Scientist: The target is a YlbF family regulator from unclassified Sphingobacteriales: MVLEEISELMEECNSKRQILKDYRESLQGSQKGLLKFASQNLPKDDLSDLEHFQNQFHIQLINIHDLRHDYKAYQQRLKVESQLHGGISDETLQKQKELQSQYDVLEDIIKGLNKNFAEFLQKPV

The starting nanobody, numbered sequentially along its chain: QVQLQESGGGLVQPGGSLRLSCSASGSISDLIRIGWYRQALGKQRELVANIAIGGFLKYIDSVKGRFTISRDNAKNMVYLQMNSLKPEDTAVYFCNAVTGSSSSETGRERYWGQGTQVTVSS

Predicted structure:
């Protein structure tokens, strides 16, 4: 693994961590909106949806936190291995693929959650 | 009860701009959504744009990139900036709000303003 490739991996991690931070801020805003929505006297059918969304926002905020932490730990591993051996182990490169897969799954979940919440807010009178 | 009053309509040439304002009698930050509908002569009233609770925006495709909805929560005002106006945008524009309601079957209640006429003609 050449130094340019290691630098590209480091930059990708920074990019993914920033995108996840942006999702975190968006979901936190949706939580605040949900609380304002819940303060209105709504029928029981809406209460089930509100509980679903509150649970989902909570779960995905935890998943964002954990994945951002895992990317940071991976960056530290890249730095250490590069300095010690001038290269990256096959095990560390496999970790990148695992992180990318986890990122893709989480991003799809967050996008779907945001779409469903927006549709809920647009429900007919 | 939410009372809504529109202003800012008028006659404008194609390609021109108008800014519609909607004044609400109460806090708009707690409404499920607030925004704009329009009704052209002989047509059904249609959504143009709204802001849902939490700041979610929705626009119909025909106005995307030309119209911008915004709000000032402190003044209880909602605005529709309309740029690059076309004759097809000619309609009465209505402010519309949706709040939660425990007495409604759907849990939601809708309120309308009186409307403001927008005419785009050469």
């Amino acid at each position: 693994m050449v130094l340019e490739e290691i630098s590209e991996l480091m930059e990708e991690c920074n990019s993914k961590r920033q995108i996840l931070k942006d999702y975190r801020e968006s979901l936190q805003g949706s939580q605040k909106g949900l609380l304002k929505f819940a303060s209105q006297n709504l029928p029981k059918d809406d209460l089930s949806d509100l509980e679903h969304f509150q649970n989902q926002f909570h779960i995905q905020l935890i998943n964002i936190h954990d994945l951002r932490h895992d990317y940071k730990a991976y960056q530290q591993r890249l730095k250490v291995e590069s300095q010690l051996h001038g290269g990256i182990s096959d095990e560390t490169l496999q970790k990148q693929k695992e992180l990318q897969s986890q990122y893709d799954v989480l991003e799809d979940i967050i996008k779907g959650l945001n779409k469903n919440f927006a549709e809920f807010l647009q429900k007919p009178v | 009860q939410v009372q809504l009053q529109e202003s800012g309509g008028g006659l404008v040439q194609p390609g021109g701009s108008l800014r519609l304002s909607c004044s609400a009698s109460g806090s708009i930050s707690d409404l499920i959504r607030i925004g704009w509908y329009r009704q052209a002569l002989g047509k059904q009233r249609e959504l143009v744009a709204n802001i849902a609770i939490g700041g979610f925006l929705k626009y119909i495709d025909s106005v995307k990139g030309r119209f911008t909805i915004s709000r000032d929560n402190a003044k209880n005002m909602v605005y529709l900036q309309m740029n690059s106006l076309k004759p097809e945008d000619t309609a009465v524009y209505f402010c519309n709000a949706v709040t939660g309601s425990s007495s409604s079957e759907t849990g939601r209640e809708r309120y309308w303003g009186q409307g403001t006429q927008v005419t785009v003609s050469s």

All structures and binding outcomes here are computed predictions, not assay measurements.

Round one is I32T+T106F. The binder's Ile32 in CDR1 rests against target Phe37, and its Thr106 in CDR3 against target Val125. Is binding better afterwards, or not?

Colleague: Not. It's predicted to be far worse, with no reliable pose, so the starting design remains the parent. Lost hydrophobic contact at 32 or crowding at 106 could be responsible.

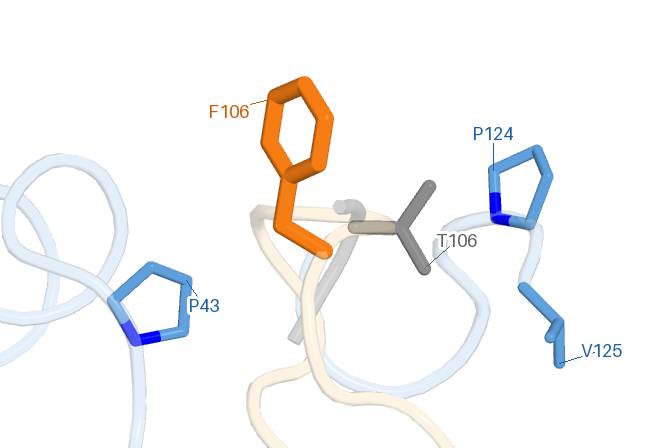
T106F overlaid on the parent's pose near target Pro43, Pro124 and Val125, with the old side chain gray, the new orange and target residues blue. Here and below, any dashes link polar atoms that lie close in one sampled model; only those that persist from model to model count as bonds in the text.

Scientist: The binder's Gly100 in CDR3 makes a backbone hydrogen bond to target Gln40. Is complex formation favoured or disfavoured by G100F?

Colleague: Strongly favoured in the prediction, so this becomes the parent. The ring lies against target Phe37, Leu42 and Phe120. Other contacts shift and backbone bonds to Gln40 go, but covering that hydrophobic patch probably more than compensates.

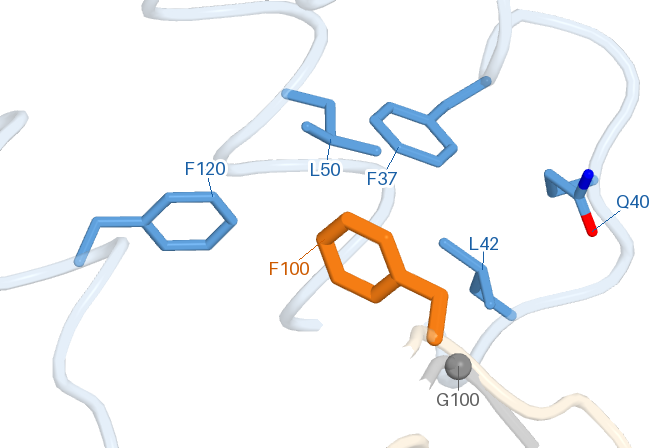
G100F with target Phe37, Gln40, Leu42, Leu50 and Phe120.

Scientist: In CDR1, Arg33 hydrogen-bonds to the backbone of target Leu121 and Lys123 and touches Gln122. In CDR3, Arg110 touches target Val125. Describe predicted affinity after R33K+R110Q.

Colleague: It falls sharply, and the parent stays. Gln110 still touches Val125, but Lys33 bonds to Gln122's backbone instead, and binder Arg108 trades its salt bridge with target Asp46 for backbone bonds. Lysine probably cannot reproduce arginine's spread of hydrogen bonds, though neither change is isolated.

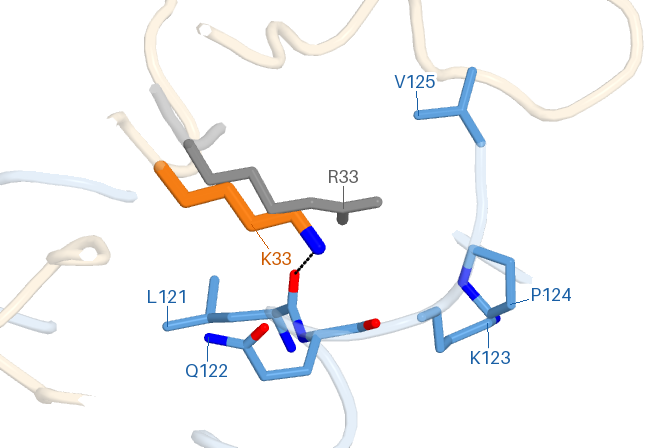
R33K beside target Leu121 through Val125.

Scientist: The binder's Asp30 in CDR1 hydrogen-bonds to target Gln40, and its Ser102 in CDR3 touches target Asn41. True or false: D30L+S102V makes it a weaker binder.

Colleague: False, it's predicted to be stronger, and both changes carry forward. Leu30 leans on Gln40, Val102 adds target Leu42 and Pro43, and binder Phe100 now also reaches target Pro43, Asp46 and Leu50. The pair seems to extend the nonpolar contact.

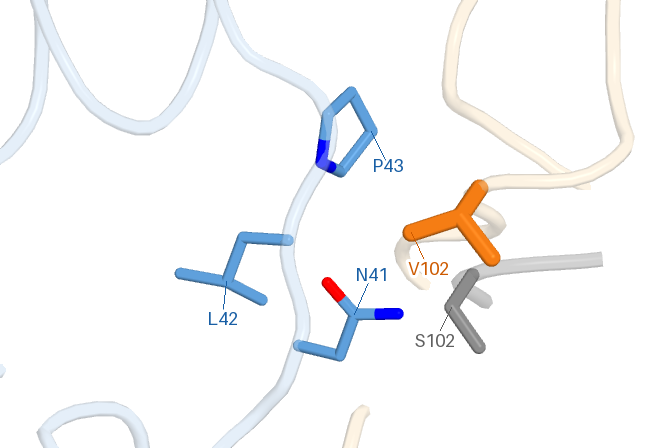
S102V with target Asn41, Leu42 and Pro43.

Scientist: Binder Leu30 now meets target Gln40, and binder Ile32 meets target Leu121. Real talk, is L30I+I32W bad news for binding?

Colleague: Yes, predicted binding suffers, so neither is kept. Ile30 adds target Lys36 and Phe37, while Trp32 reaches target Phe37, Leu42 and Phe120. Binder Phe100 loses target Pro43 and Asp46, suggesting the rings compete for one patch.

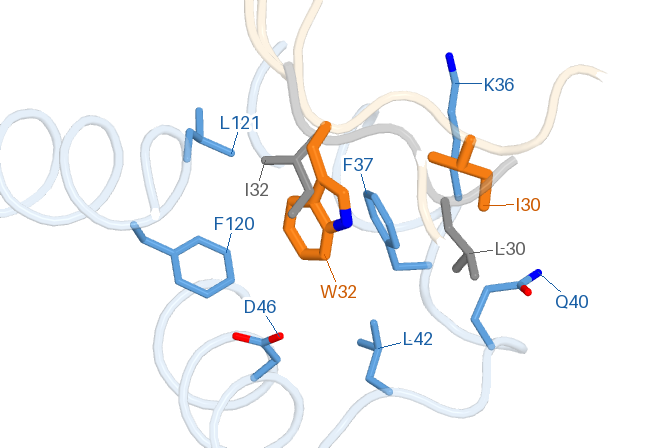
L30I+I32W with target Lys36, Phe37, Gln40, Leu42, Phe120 and Leu121.

Scientist: In CDR2, Gly54 grazes target Gly29 and Ser30, while binder Phe100 covers the hydrophobic patch. Is binding better after G54M+F100N, or not?

Colleague: It's predicted to be far worse, without a convincing pose, and the parent stands. Polar asparagine probably suits that patch poorly, though methionine might also crowd position 54.

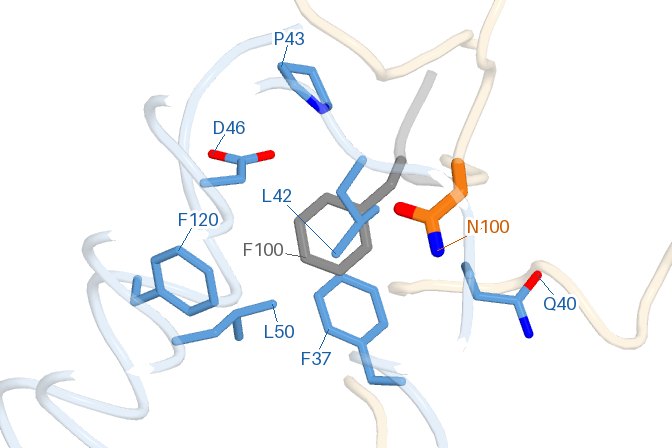
F100N amid target Phe37, Leu42, Leu50 and Phe120.

Scientist: In CDR3, Arg108 forms a salt bridge with target Asp46 and lies against Val125 and the like-charged Lys123. Binder Arg110 also touches Val125. Does R108F+R110E favour or disfavour the complex?

Colleague: The modelled complex is heavily disfavoured, and the pair is dropped. No dependable pose emerges, but phenylalanine cannot form that salt bridge, a plausible cost.

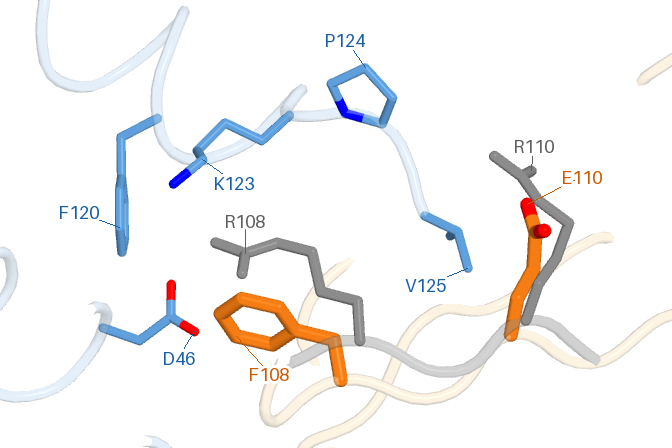
R108F+R110E overlaid on the parent's pose near target Asp46, Lys123 and Val125.

Scientist: R108K+R110L replaces the same arginines, keeping a positive charge facing target Asp46. What happens to predicted affinity?

Colleague: It falls steeply, again with no trustworthy pose, so the parent stays. Charge alone may be insufficient at 108, although Leu110 could share the blame.

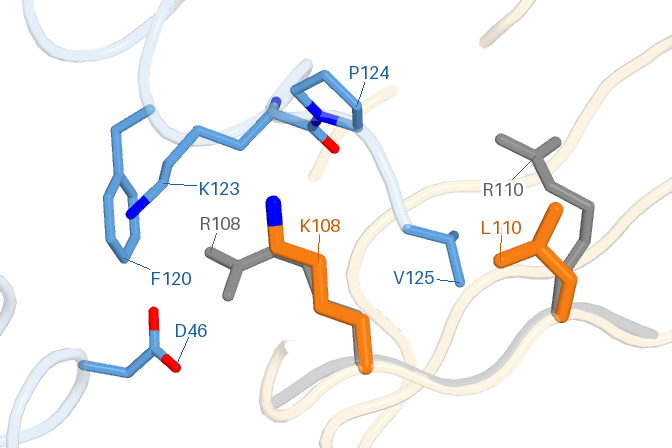
R108K+R110L overlaid on the parent's pose near target Asp46, Lys123 and Val125.

Scientist: Binder Arg33 holds the target backbone at Leu121 and Lys123, and Gly107 in CDR3 skims target Pro43 and Asp46. True or false: R33W+G107Y weakens binding.

Colleague: True, predicted binding is much weaker, and both are discarded. The binder's placement is uncertain. Tryptophan may forfeit arginine's hydrogen bonds, or tyrosine may not fit where glycine does.

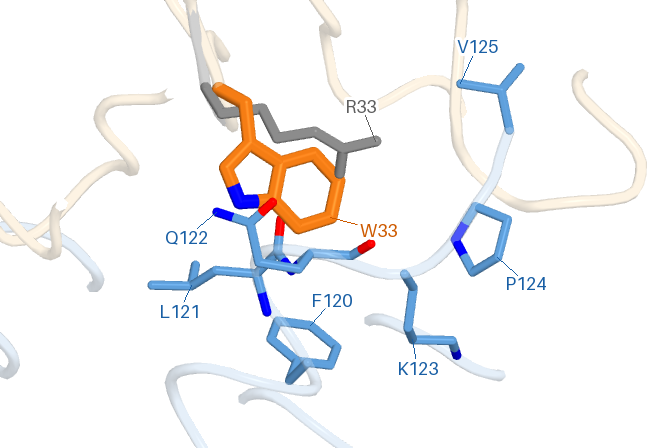
R33W overlaid on the parent's pose beside target Phe120 through Val125.

Scientist: Binder Phe100 contacts target Phe37, Leu42, Pro43, Asp46, Leu50 and Phe120. Is F100Y bad news?

Colleague: Yes, modelled binding suffers, so phenylalanine stays. Tyrosine retains only Phe37 and Leu42, and binder Val102 loses Leu42 and Pro43. The added hydroxyl probably sits badly in this largely nonpolar site.

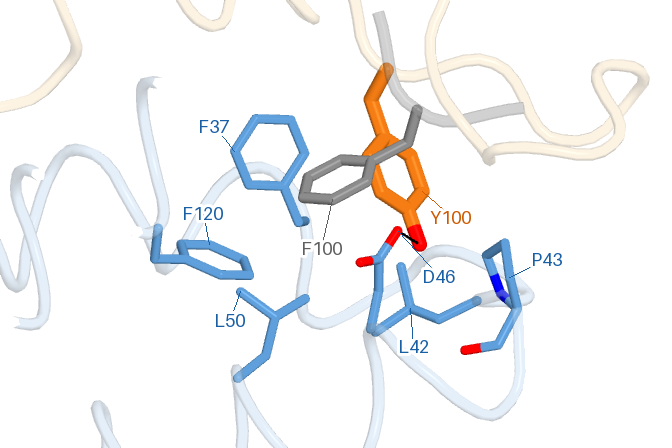
F100Y with target Phe37, Leu42, Pro43, Asp46, Leu50 and Phe120.

Scientist: In CDR1, Ile34 has no consistent target contact, while binder Arg110 touches target Val125. Is binding better after I34T+R110Q, or not?

Colleague: Better, yes, by prediction, and this becomes the parent. Thr34 has no consistent contact either, Gln110 keeps Val125, and binder Arg108 gains a hydrogen bond to target Phe120's backbone. That may help, but the changed residues' own contacts don't explain the gain. It also points to R33K as the likelier problem in round three.

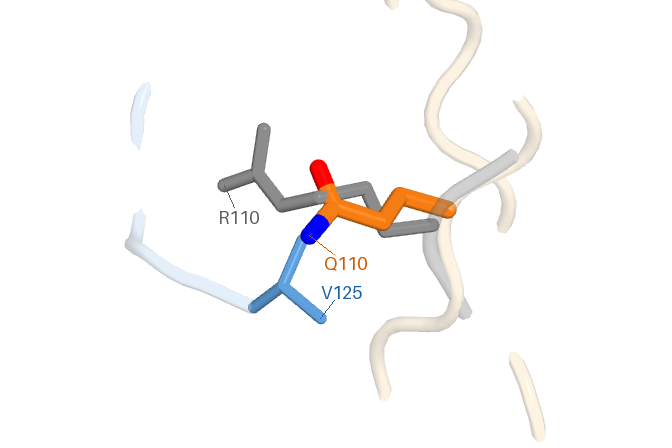
R110Q beside target Val125.

Scientist: Binder Val102 sits against target Asn41, Leu42 and Pro43, and binder Thr106 against target Val125. Is complex formation favoured or disfavoured by V102W+T106L?

Colleague: Strongly disfavoured in the prediction, so the parent holds. Both keep their partners, but binder Ser29 loses a hydrogen bond to target Gln40, and binder Phe100 loses Pro43. The extra bulk may displace the loops.

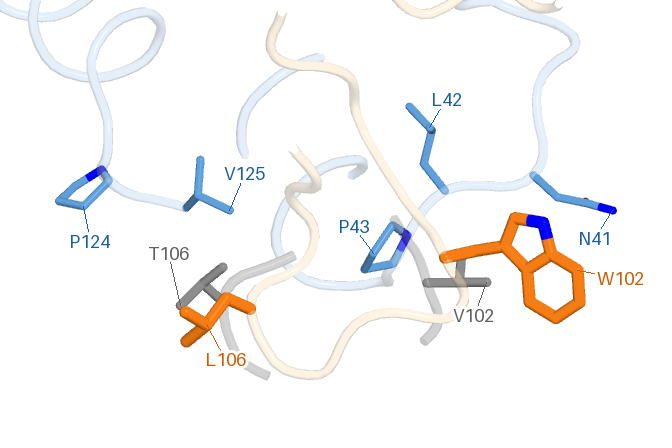
V102W+T106L with target Asn41, Leu42, Pro43, Pro124 and Val125.

Scientist: In CDR1, Ile28 just brushes target Lys36, while binder Arg108 engages target Asp46 and Phe120's backbone. Describe predicted affinity after I28L+R108A.

Colleague: It drops a long way, with no credible pose, and neither is kept. Alanine can make neither of arginine's polar bonds, making it the likelier cause.

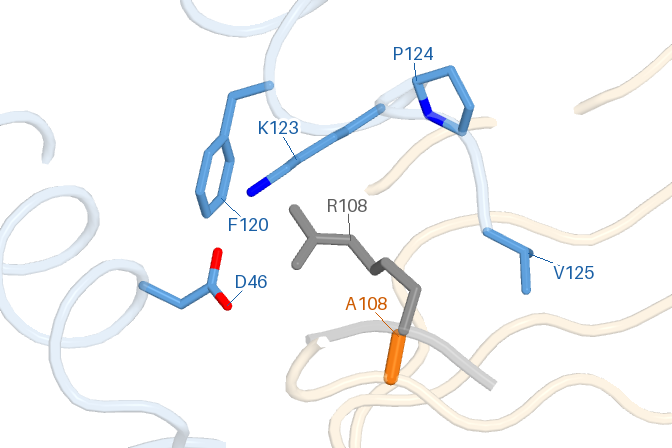
R108A overlaid on the parent's pose near target Asp46, Phe120, Lys123 and Val125.

Scientist: Binder Ile32 touches target Leu121, and binder Val102 the target's Asn41 to Pro43 loop. True or false: I32L+V102P weakens binding.

Colleague: True, it's predicted to weaken, and the parent remains. Leu32 switches to target Phe37, while Pro102 keeps the loop contacts. Losing Leu121 or constraining CDR3 with proline could explain it.

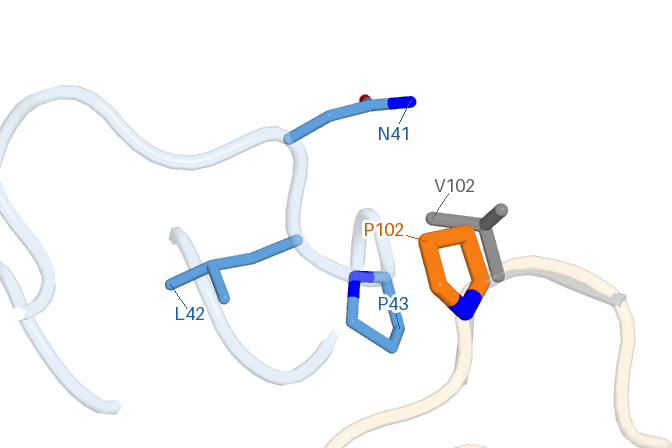
V102P with target Asn41, Leu42 and Pro43.

Scientist: R108W alone replaces the binder arginine that links target Asp46 and Phe120. Is that bad news?

Colleague: Yes, predicted binding suffers badly, so arginine stays. Tryptophan hydrogen-bonds to Asp46 and touches target Phe120, Lys123 and Val125, but the salt bridge goes, as do contacts from binder Ser29, Phe100 and Val102. Alongside the lysine variant, this suggests arginine's charge and shape both matter.

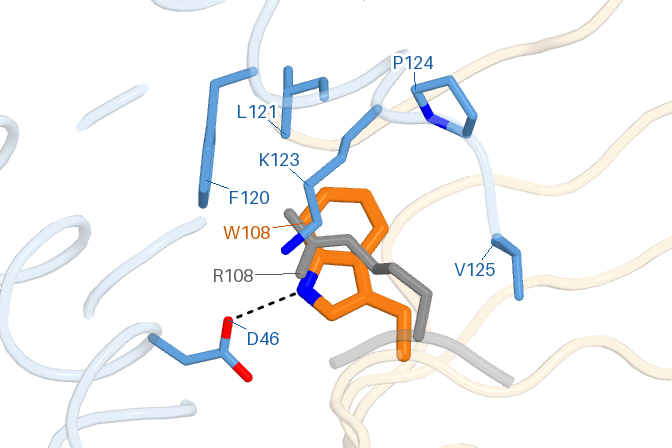
R108W with target Asp46, Phe120, Lys123 and Val125.

Scientist: Binder Ile32 rests on target Leu121, and Lys58 in CDR2 on target Gln122. Is binding better after I32V+K58T, or not?

Colleague: Not. Computed binding is worse, and the parent stands. Val32 keeps Leu121, but Thr58 scarcely reaches Gln122. The shorter side chains probably leave a looser fit.

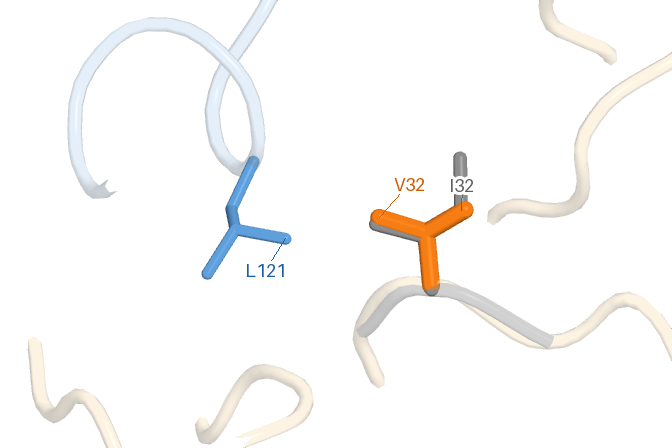
I32V beside target Leu121.

Scientist: In CDR2, Phe56 lies across target Asn114, Phe117, Ala118 and Leu121. In CDR3, Glu109 grazes target Val125. Does F56N+E109Y favour or disfavour the complex?

Colleague: It's predicted to be heavily disfavoured, with no settled pose, so both are dropped. Asparagine probably covers that mostly nonpolar helix face poorly, though Tyr109 may contribute.

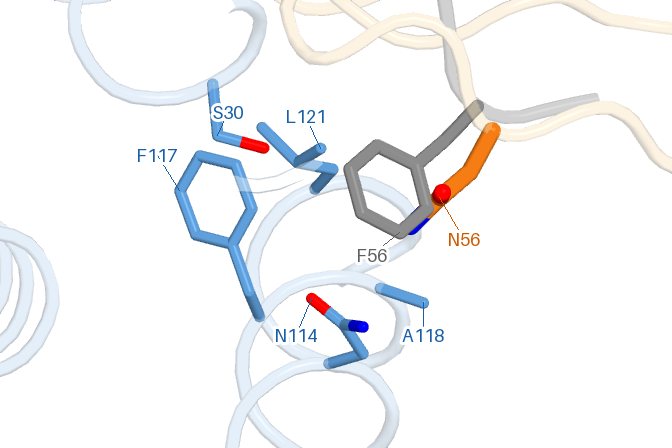
F56N overlaid on the parent's pose near target Asn114, Phe117, Ala118 and Leu121.

Scientist: F56I replaces the same ring on that target helix. What happens to predicted affinity?

Colleague: It holds about steady, and the parent is retained. Isoleucine keeps target Phe117 and Leu121 without Asn114 or Ala118, suggesting hydrophobic contact matters more here than an aromatic ring.

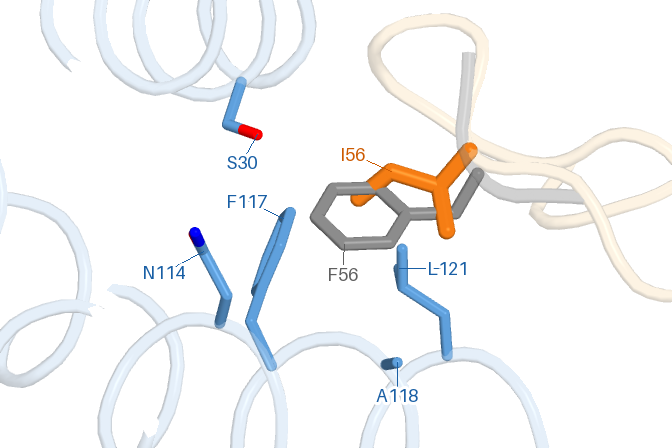
F56I with target Ser30, Asn114, Phe117, Ala118 and Leu121.

Scientist: Which design is best overall?

Colleague: The one carrying D30L+I34T+G100F+S102V+R110Q, predicted to bind far better than the start, with a confidently modelled interface: QVQLQESGGGLVQPGGSLRLSCSASGSISLLIRTGWYRQALGKQRELVANIAIGGFLKYIDSVKGRFTISRDNAKNMVYLQMNSLKPEDTAVYFCNAVTFSVSSETGREQYWGQGTQVTVSS

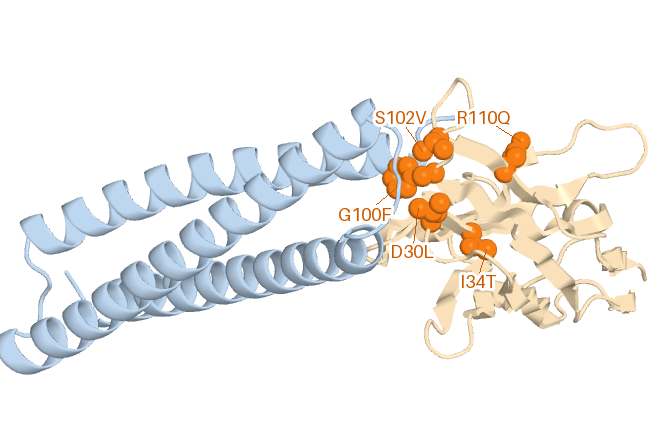
The final complex, target pale blue and binder pale orange, with side chains that differ from the start as orange spheres.

Scientist: What does this target want from a binder?

Colleague: The predictions favour phenylalanine at binder position 100, covering target Phe37, Leu42, Leu50 and Phe120, and arginine at 108, pairing with target Asp46. Single changes support both. Binder position 56 accepts phenylalanine or isoleucine against target Phe117 and Leu121.

Less certainly, since the evidence comes from paired changes, they favour binder Arg33 bonding to the target's C-terminal backbone, Ile32 and Lys58 against target Leu121 and Gln122, and medium-sized hydrophobic side chains, Leu30 and Val102, along the target's Gln40 to Pro43 loop.

They argue against polar groups at binder position 100, replacing Arg108, and probably asparagine at 56 or extra bulk at 32, 102 and 106.